Binder variants against a bacterial ubiquinol-cytochrome c chaperone domain-containing protein

The target was a bacterial ubiquinol-cytochrome c chaperone domain-containing protein.

Target sequence: MSILRRLFPERDQRAPYRPLYDAIVAEARQPAWYLEGGAPDTVDGRFDMVALVLALVLIRLEAEGVPGRLPSTLLTELFVDDMDGQLRQIGVGDVVVGKHVGRMMSALGGRISAYRAALADGGPLADALGRNLWRGAPPADTGPAEARVRALYAALAAMPADALYAGGMPRL

Starting minibinder sequence: SRRARLRRDLLRFTRTFLFFYFFRRPGAGDPPTDDELDVFSDLVRMANELDFDGIRRRLAAFIEKHGVEPGEVILERLDQIRAQ

Folding the sequences together gives this model.
């Protein structure tokens, strides 16, 4: 047992998954999503990109069955921690903040289900991206974003879970 | 204090559960139902009160009603927060 473990006992079960969460954010910031993929370079567009990459990783972890369930929950905790800081910037009363959270939850609703359906059967990925990435304002050519999503989906499927947890997100 | 940390952790837990649930529910783009908003309101109130038993009962009922998977992992996370 290392001296660090004795001085700083593991109190945060999320710590082992921080490298993966940081890698999710790093992928969501890749210029290709914005320059070629048409993701809006706005607060909302950057949020939607992190949500998209997170969704793909969560879908990948479903293939792990039971062992993937806790990591998936802890990754979602890390995402919510990240988003909680944005809510505090609103600076409004509890009622107004509550309505904003409700609208965010509506906007998040069904994203994993939509992406899973599109990716599982070669379904209408452009429609899922249209709603969840482009918020009704898709680029003229949706092909680059679709291709990158499919490439990332396939690369994640080929990746061992242990490598993924260590922050080994596929490089495209 | 320990009490302040637990309240903070429980509030984070309630938001995490709601994002976890909404990410996966069908009906992309549908607004939250009254039942969904009620569970959020109840969980936030009980988290501020440190009412672990109330949270657990409310979540278990919601998980069962809506078929939330994996409900057992979610409840285990709550129990771990209580034990810290």
């Amino acid at each position: 047992m290392s001296i660090l473990r004795r001085l700083f006992p593991e109190r945060d079960q999320r710590a082992p998954y921080r490298p993966l969460y940081d890698a999710i954010v790093a992928e969501a910031r890749q210029p290709a999503w914005y320059l070629e993929g048409g993701a809006p370079d706005t607060v909302d567009g950057r949020f939607d990109m992190v949500a998209l990459v997170l969704a793909l990783v969560l879908i990948r972890l479903e293939a792990e069955g039971v062992p993937g369930r806790l990591p998936s929950t802890l990754l979602t905790e890390l995402f919510v921690d990240d988003m909680d800081g944005q809510l505090r910037q609103i600076g409004v009363g509890d009622v107004v903040v509550g309505k904003h959270v409700g609208r965010m939850m509506s906007a998040l609703g069904g994203r994993i289900s939509a992406y899973r359906a599109a990716l599982a059967d070669g379904g209408p990925l452009a429609d899922a991206l249209g709603r969840n990435l482009w918020r009704g304002a898709p680029p003229a050519d949706t092909g680059p974003a679709e291709a990158r999503v499919r490439a990332l989906y396939a690369a994640l499927a080929a990746m061992p879970a242990d490598a993924l947890y260590a922050g080994g997100m596929p490089r495209l | 204090s320990r009490r302040a940390r637990l309240r903070r952790d429980l509030l984070r837990f309630t938001r995490t559960f709601l994002f976890f649930y909404f990410f996966r529910r069908p009906g992309a783009g549908d607004p939250p139902t009254d039942d969904e908003l009620d569970v959020f309101s109840d969980l936030v109130r009980m988290a501020n009160e440190l009412d672990f038993d109330g949270i657990r009962r409310r979540l278990a009922a919601f998980i069962e009603k809506h078929g939330v998977e994996p409900g057992e992992v979610i409840l285990e996370r709550l129990d771990q927060i209580r034990a810290q």

All structures and changes in binding described here were predicted by computation, not measured.

The first step was R24→E, in the binder's first helix, and the predicted effect was strongly negative. The arginine had rested against target I112 and hydrogen bonded through its backbone to target S113. With glutamate, the binder could not be placed reliably on the target, so there were no new contacts to inspect. The charge reversal was a plausible cause, although the arginine's starting contacts did not show a need for positive charge. The starting design remained the incumbent.

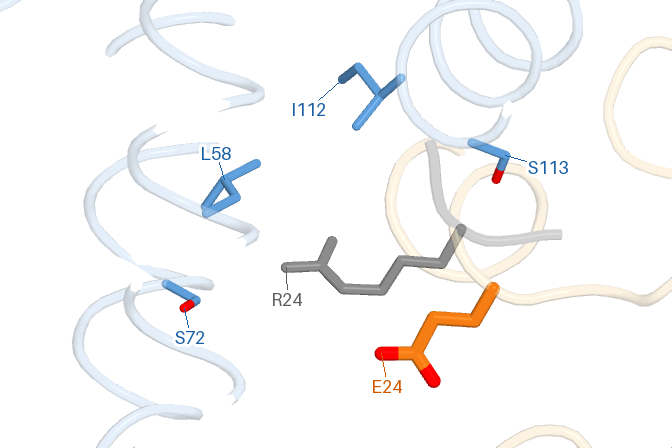
R24→E near target L58, S72, I112 and S113, with the old side chain in gray, the new one in orange and target residues in blue. In every panel, a dashed line is a polar contact in that particular model; the text counts only contacts that most of the models share.

Next door, F23→L gave a variant predicted to bind far worse. The phenylalanine had sat in a largely hydrophobic pocket formed by target A51, L54, L58, L108, R111 and I112, with a main-chain hydrogen bond to I112. Again the variant had no trustworthy placement. Leucine is hydrophobic too, so that property alone did not suffice; its shorter, branched shape may have fitted the site poorly. F23 was retained.

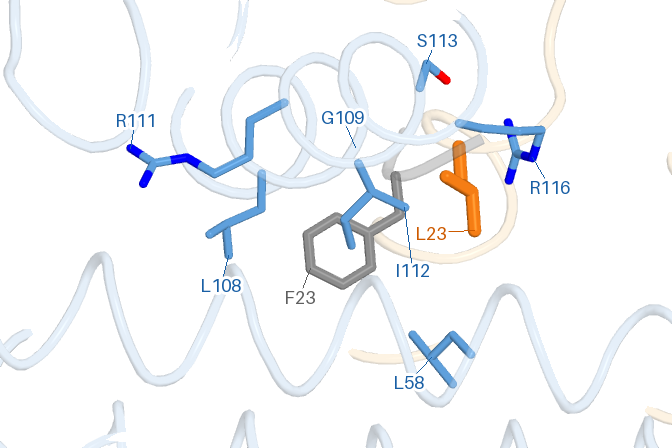
F23→L among target L58, L108, R111, I112 and R116.

With F40→S, in the second helix, the modelled interface improved. The ring had lain against target V101 and M105, whereas the serine hydrogen bonded to the backbone of target G98 and G102. Glycines leave a helix backbone accessible, which may have suited a small polar side chain better than a bulky one. The whole binder also shifted: its F19 exchanged target V80 for L58, and its R15 picked up target V80. Some of the gain may therefore have come from reseating. This variant became the incumbent.

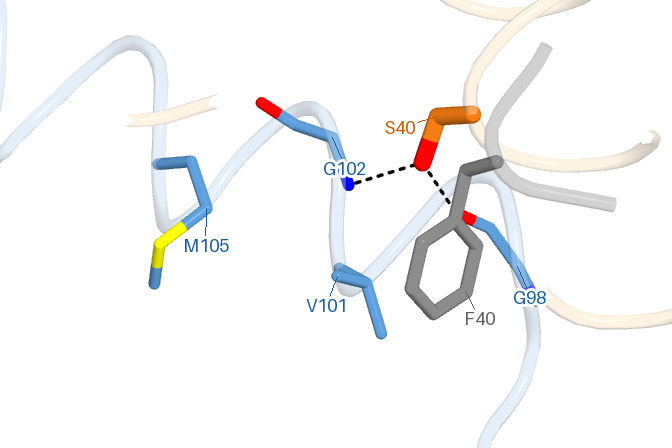
F40→S beside target G98, V101, G102 and M105.

On that background, R15→K in the first helix was expected to make a stronger binder. The arginine had formed a salt bridge with target D84 while touching target V80, L87 and M105. Lysine kept the bridge and the contacts with V80 and M105, left L87, and lay against D84 itself. Both side chains offer a hydrocarbon stem with a positive tip, and the slimmer lysine perhaps fitted this border between nonpolar and acidic surface more comfortably. K15 was carried forward.

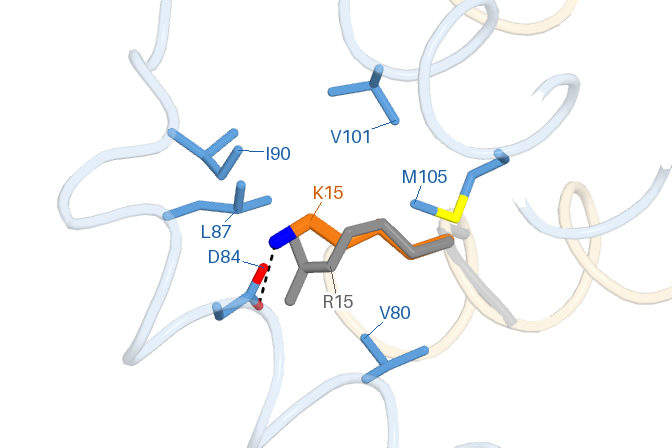
R15→K with target V80, D84, L87 and M105.

The next replacement, F20→L in the same helix, had a positive predicted effect. Phenylalanine had touched target S72, T73 and T76, and leucine kept only the threonines. These small residues may have offered too shallow a surface to reward an aromatic ring. Farther away, binder E69 gained a salt bridge with target R69 and binder Q80 reached target Q13, so the benefit was not necessarily local. L20 joined the incumbent.

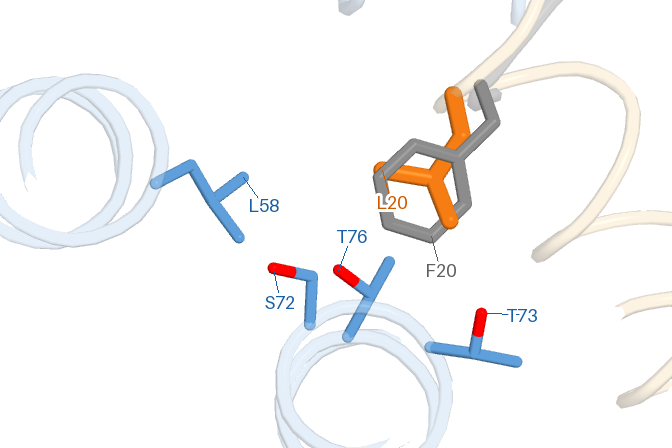
F20→L facing target L58, S72, T73 and T76.

After L18→D, also in the first helix, the modelled interface deteriorated sharply. Both leucine and aspartate contacted target M105, but a carboxylate is a poor partner for methionine, probably giving up water with no opposite charge to compensate. Binder V44 also lost its hydrophobic contact with target V101. The leucine stayed.

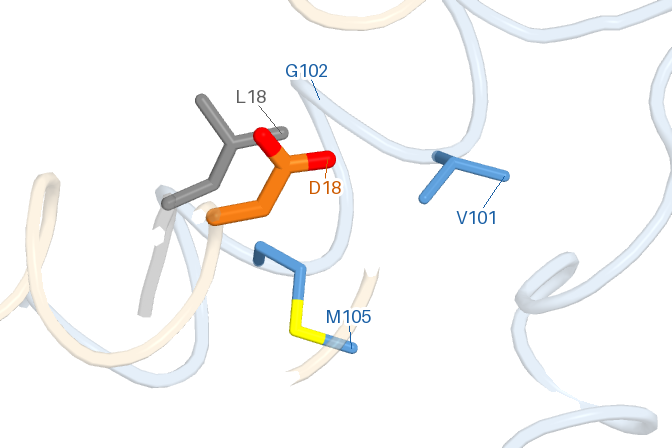
L18→D next to target V101, G102 and M105.

F23→Q left predicted binding about the same. In the incumbent, the ring by now lay among target L58, I59, I112, S113 and R116. Glutamine kept the I112 contact and the backbone hydrogen bond to R116, touched target G109, and added a side-chain hydrogen bond to R116. That polar interaction, which leucine could not offer, may have offset the lost packing. The comparison was imperfect, however, because leucine had been tried before the binder shifted. The incumbent kept F23.

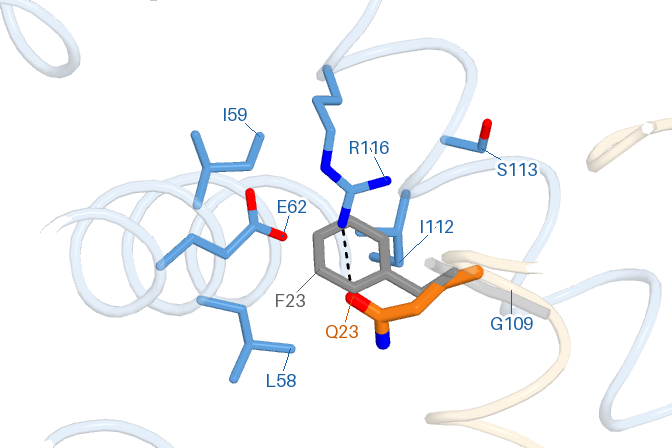
F23→Q among target L58, I59, G109, I112 and R116.

At the neighbouring position, the predicted effect of F22→T was neutral. Phenylalanine had covered target M105 and S106. Threonine instead touched target S106 and G109 and hydrogen bonded to the backbone of target S106 and G110. Meanwhile binder F19 gained contact with target M105 as binder L18 lost it. The exchange of nonpolar contact for hydrogen bonding appeared roughly even, and it was not adopted.

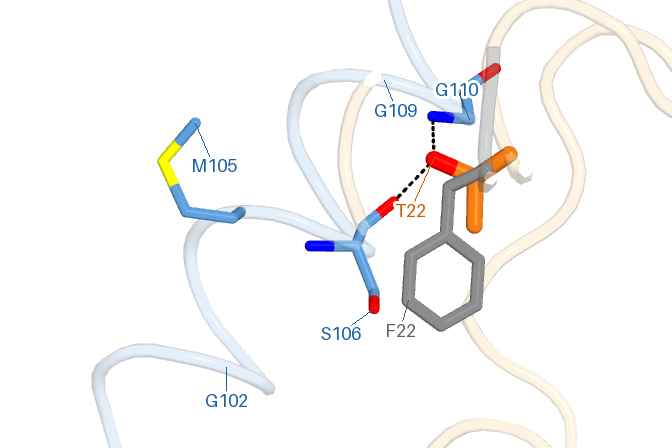
F22→T alongside target M105, S106, G109 and G110.

E69→A, in the loop before the binder's fourth helix, made no appreciable difference to predicted binding. The glutamate had formed a salt bridge with target R69, while alanine had no persistent contact with the target. A charge pair on a loop is often worth little because water solvates both partners well, and that may have applied here. E69 remained.

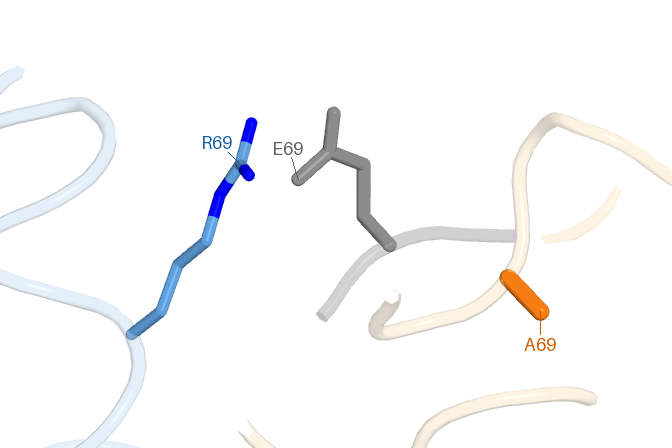
E69→A and target R69.

Within the fourth helix, V73→N was expected to give a weaker binder. Valine had nestled against target R69 and L70, and asparagine held on to neither. The salt bridge from binder E69 also disappeared, though the previous step suggested that this mattered little. The likelier cost was the loss of a nonpolar partner for the target's leucine and arginine stem. Valine was kept.

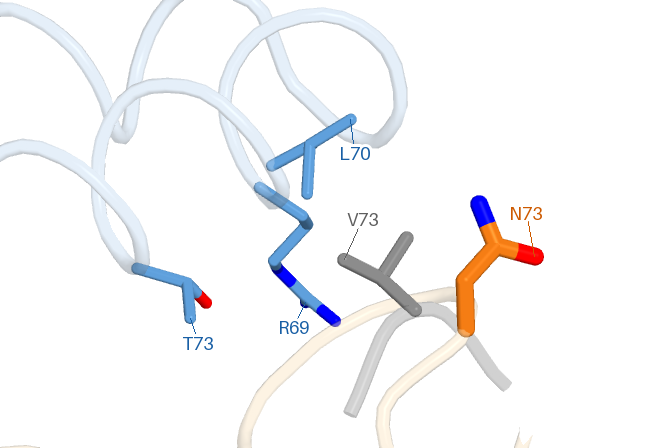
V73→N opposite target R69, L70 and T73.

Back in the loop, the P70→F variant was predicted to bind better. Proline and phenylalanine both touched target R69, so the contacts alone did not explain the gain. An aromatic face can lie favorably against arginine, and removing proline may also have let the loop adjust. In keeping with the latter, the backbone of binder E69 now hydrogen bonded to target R69. Binder R77 also regained a hydrogen bond to target Q13 while leaving target L70. This became the incumbent.

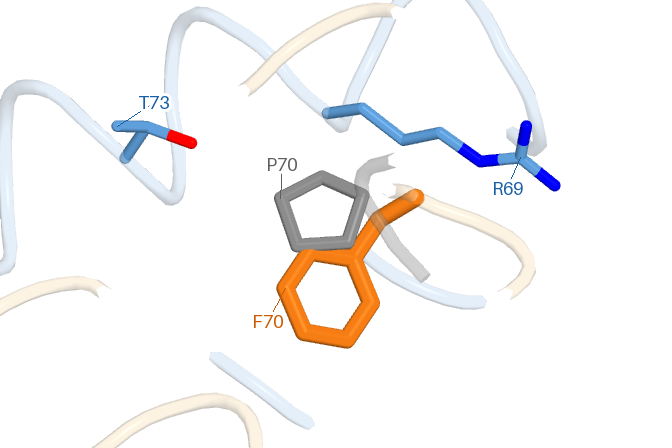
P70→F near target R69 and T73.

With D38→E, in the second helix, predicted binding was essentially unchanged. Aspartate had formed a salt bridge with target K99, but the longer glutamate found no lasting partner, and binder S41 lost touch with that lysine as well. These contacts seemed to contribute little. The incumbent stood.

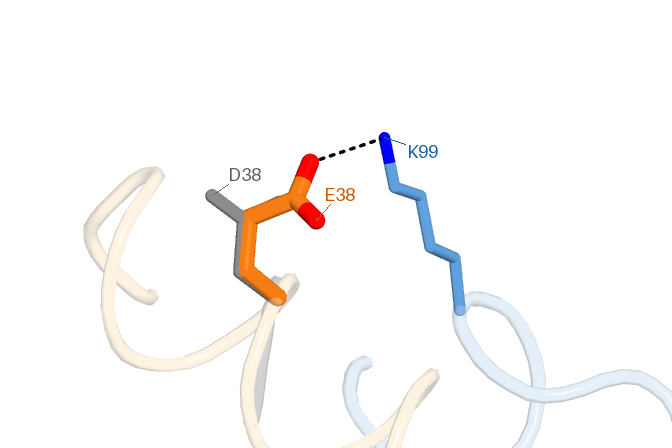
D38→E and target K99.

D30→A, in the loop after the first helix, was predicted to bind about as well as the incumbent. Either residue only grazed target S106, so there was apparently little to lose or gain. The replacement was set aside.

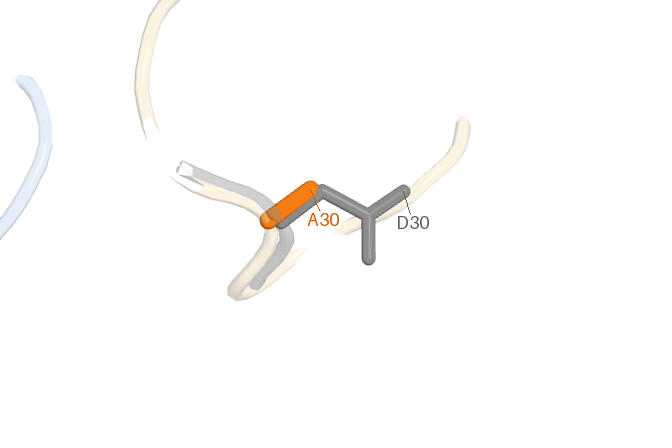
D30→A, with no target residue near enough to be drawn.

For E69→W, the predicted effect was negative. Tryptophan preserved the backbone hydrogen bond to target R69 and leaned against that arginine, but binder F70 lost its own contact there. Since alanine had been tolerated earlier, competition between the bulky rings seemed a better explanation than loss of charge. Farther off, binder F23 also parted from target I59. The glutamate was left in place.

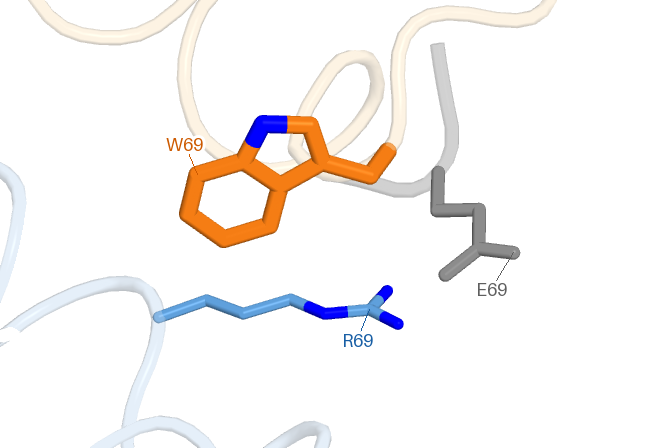
W69 and the glutamate it replaced in E69→W, beside target R69.

R7→Q, early in the first helix, left the modelled interface neither better nor worse. The arginine had only brushed target V96, and glutamine made no consistent contact, as might be expected of a peripheral position. R7 was kept.

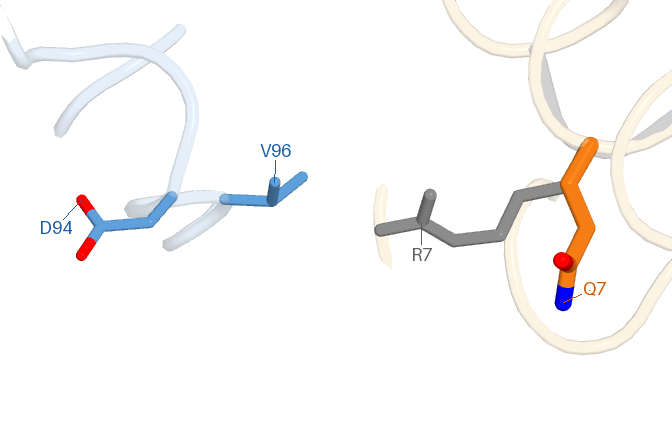
R7→Q near target D94 and V96.

The best design overall carried R15→K/F20→L/F40→S/P70→F and was predicted to bind far better than the start, with a confidently modelled interface.

Its sequence: SRRARLRRDLLRFTKTFLFLYFFRRPGAGDPPTDDELDVSSDLVRMANELDFDGIRRRLAAFIEKHGVEFGEVILERLDQIRAQ

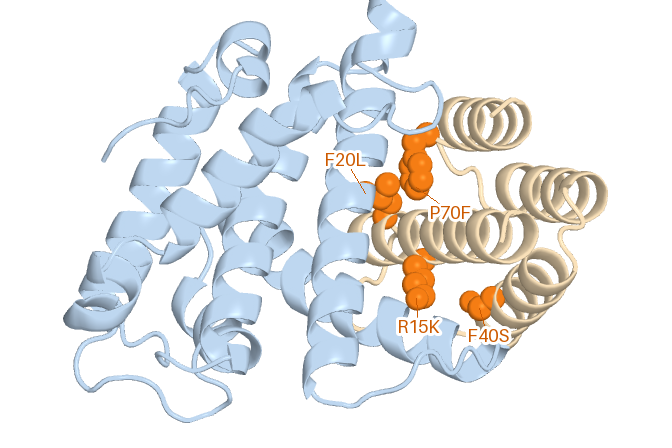
The whole final complex, with the target in pale blue, the binder in pale orange and side chains that differ from the start as orange spheres.

Taken together, the predictions favored a binder whose first helix laid nonpolar side chains across the target's helices: L18 on target M105, F19 against target L54, L108 and I112, and F23 among target A55, L58, I59 and I112. Glutamine was tolerated at binder position 23 and threonine at 22, each forming new hydrogen bonds. Larger was not always better, since leucine was preferred to phenylalanine at position 20, and serine to phenylalanine at 40.

Around this core, the favored design met target acids with positive side chains. Binder K15, preferred to arginine, paired with target D84, and binder R24 with target E62, which in hindsight may explain the cost of glutamate there. Binder R12 and R77 paired with target D81 and E77, respectively, though like F19 they were never varied. At target R69 and L70, the predictions favored an aromatic ring at binder position 70 and a nonpolar residue at 73. The replacements tried at binder positions 7, 30 and 38 mattered little. The things to avoid, by these predictions, were an acid at 18 or 24, leucine at 23, asparagine at 73, and a bulky ring at 69 beside F70.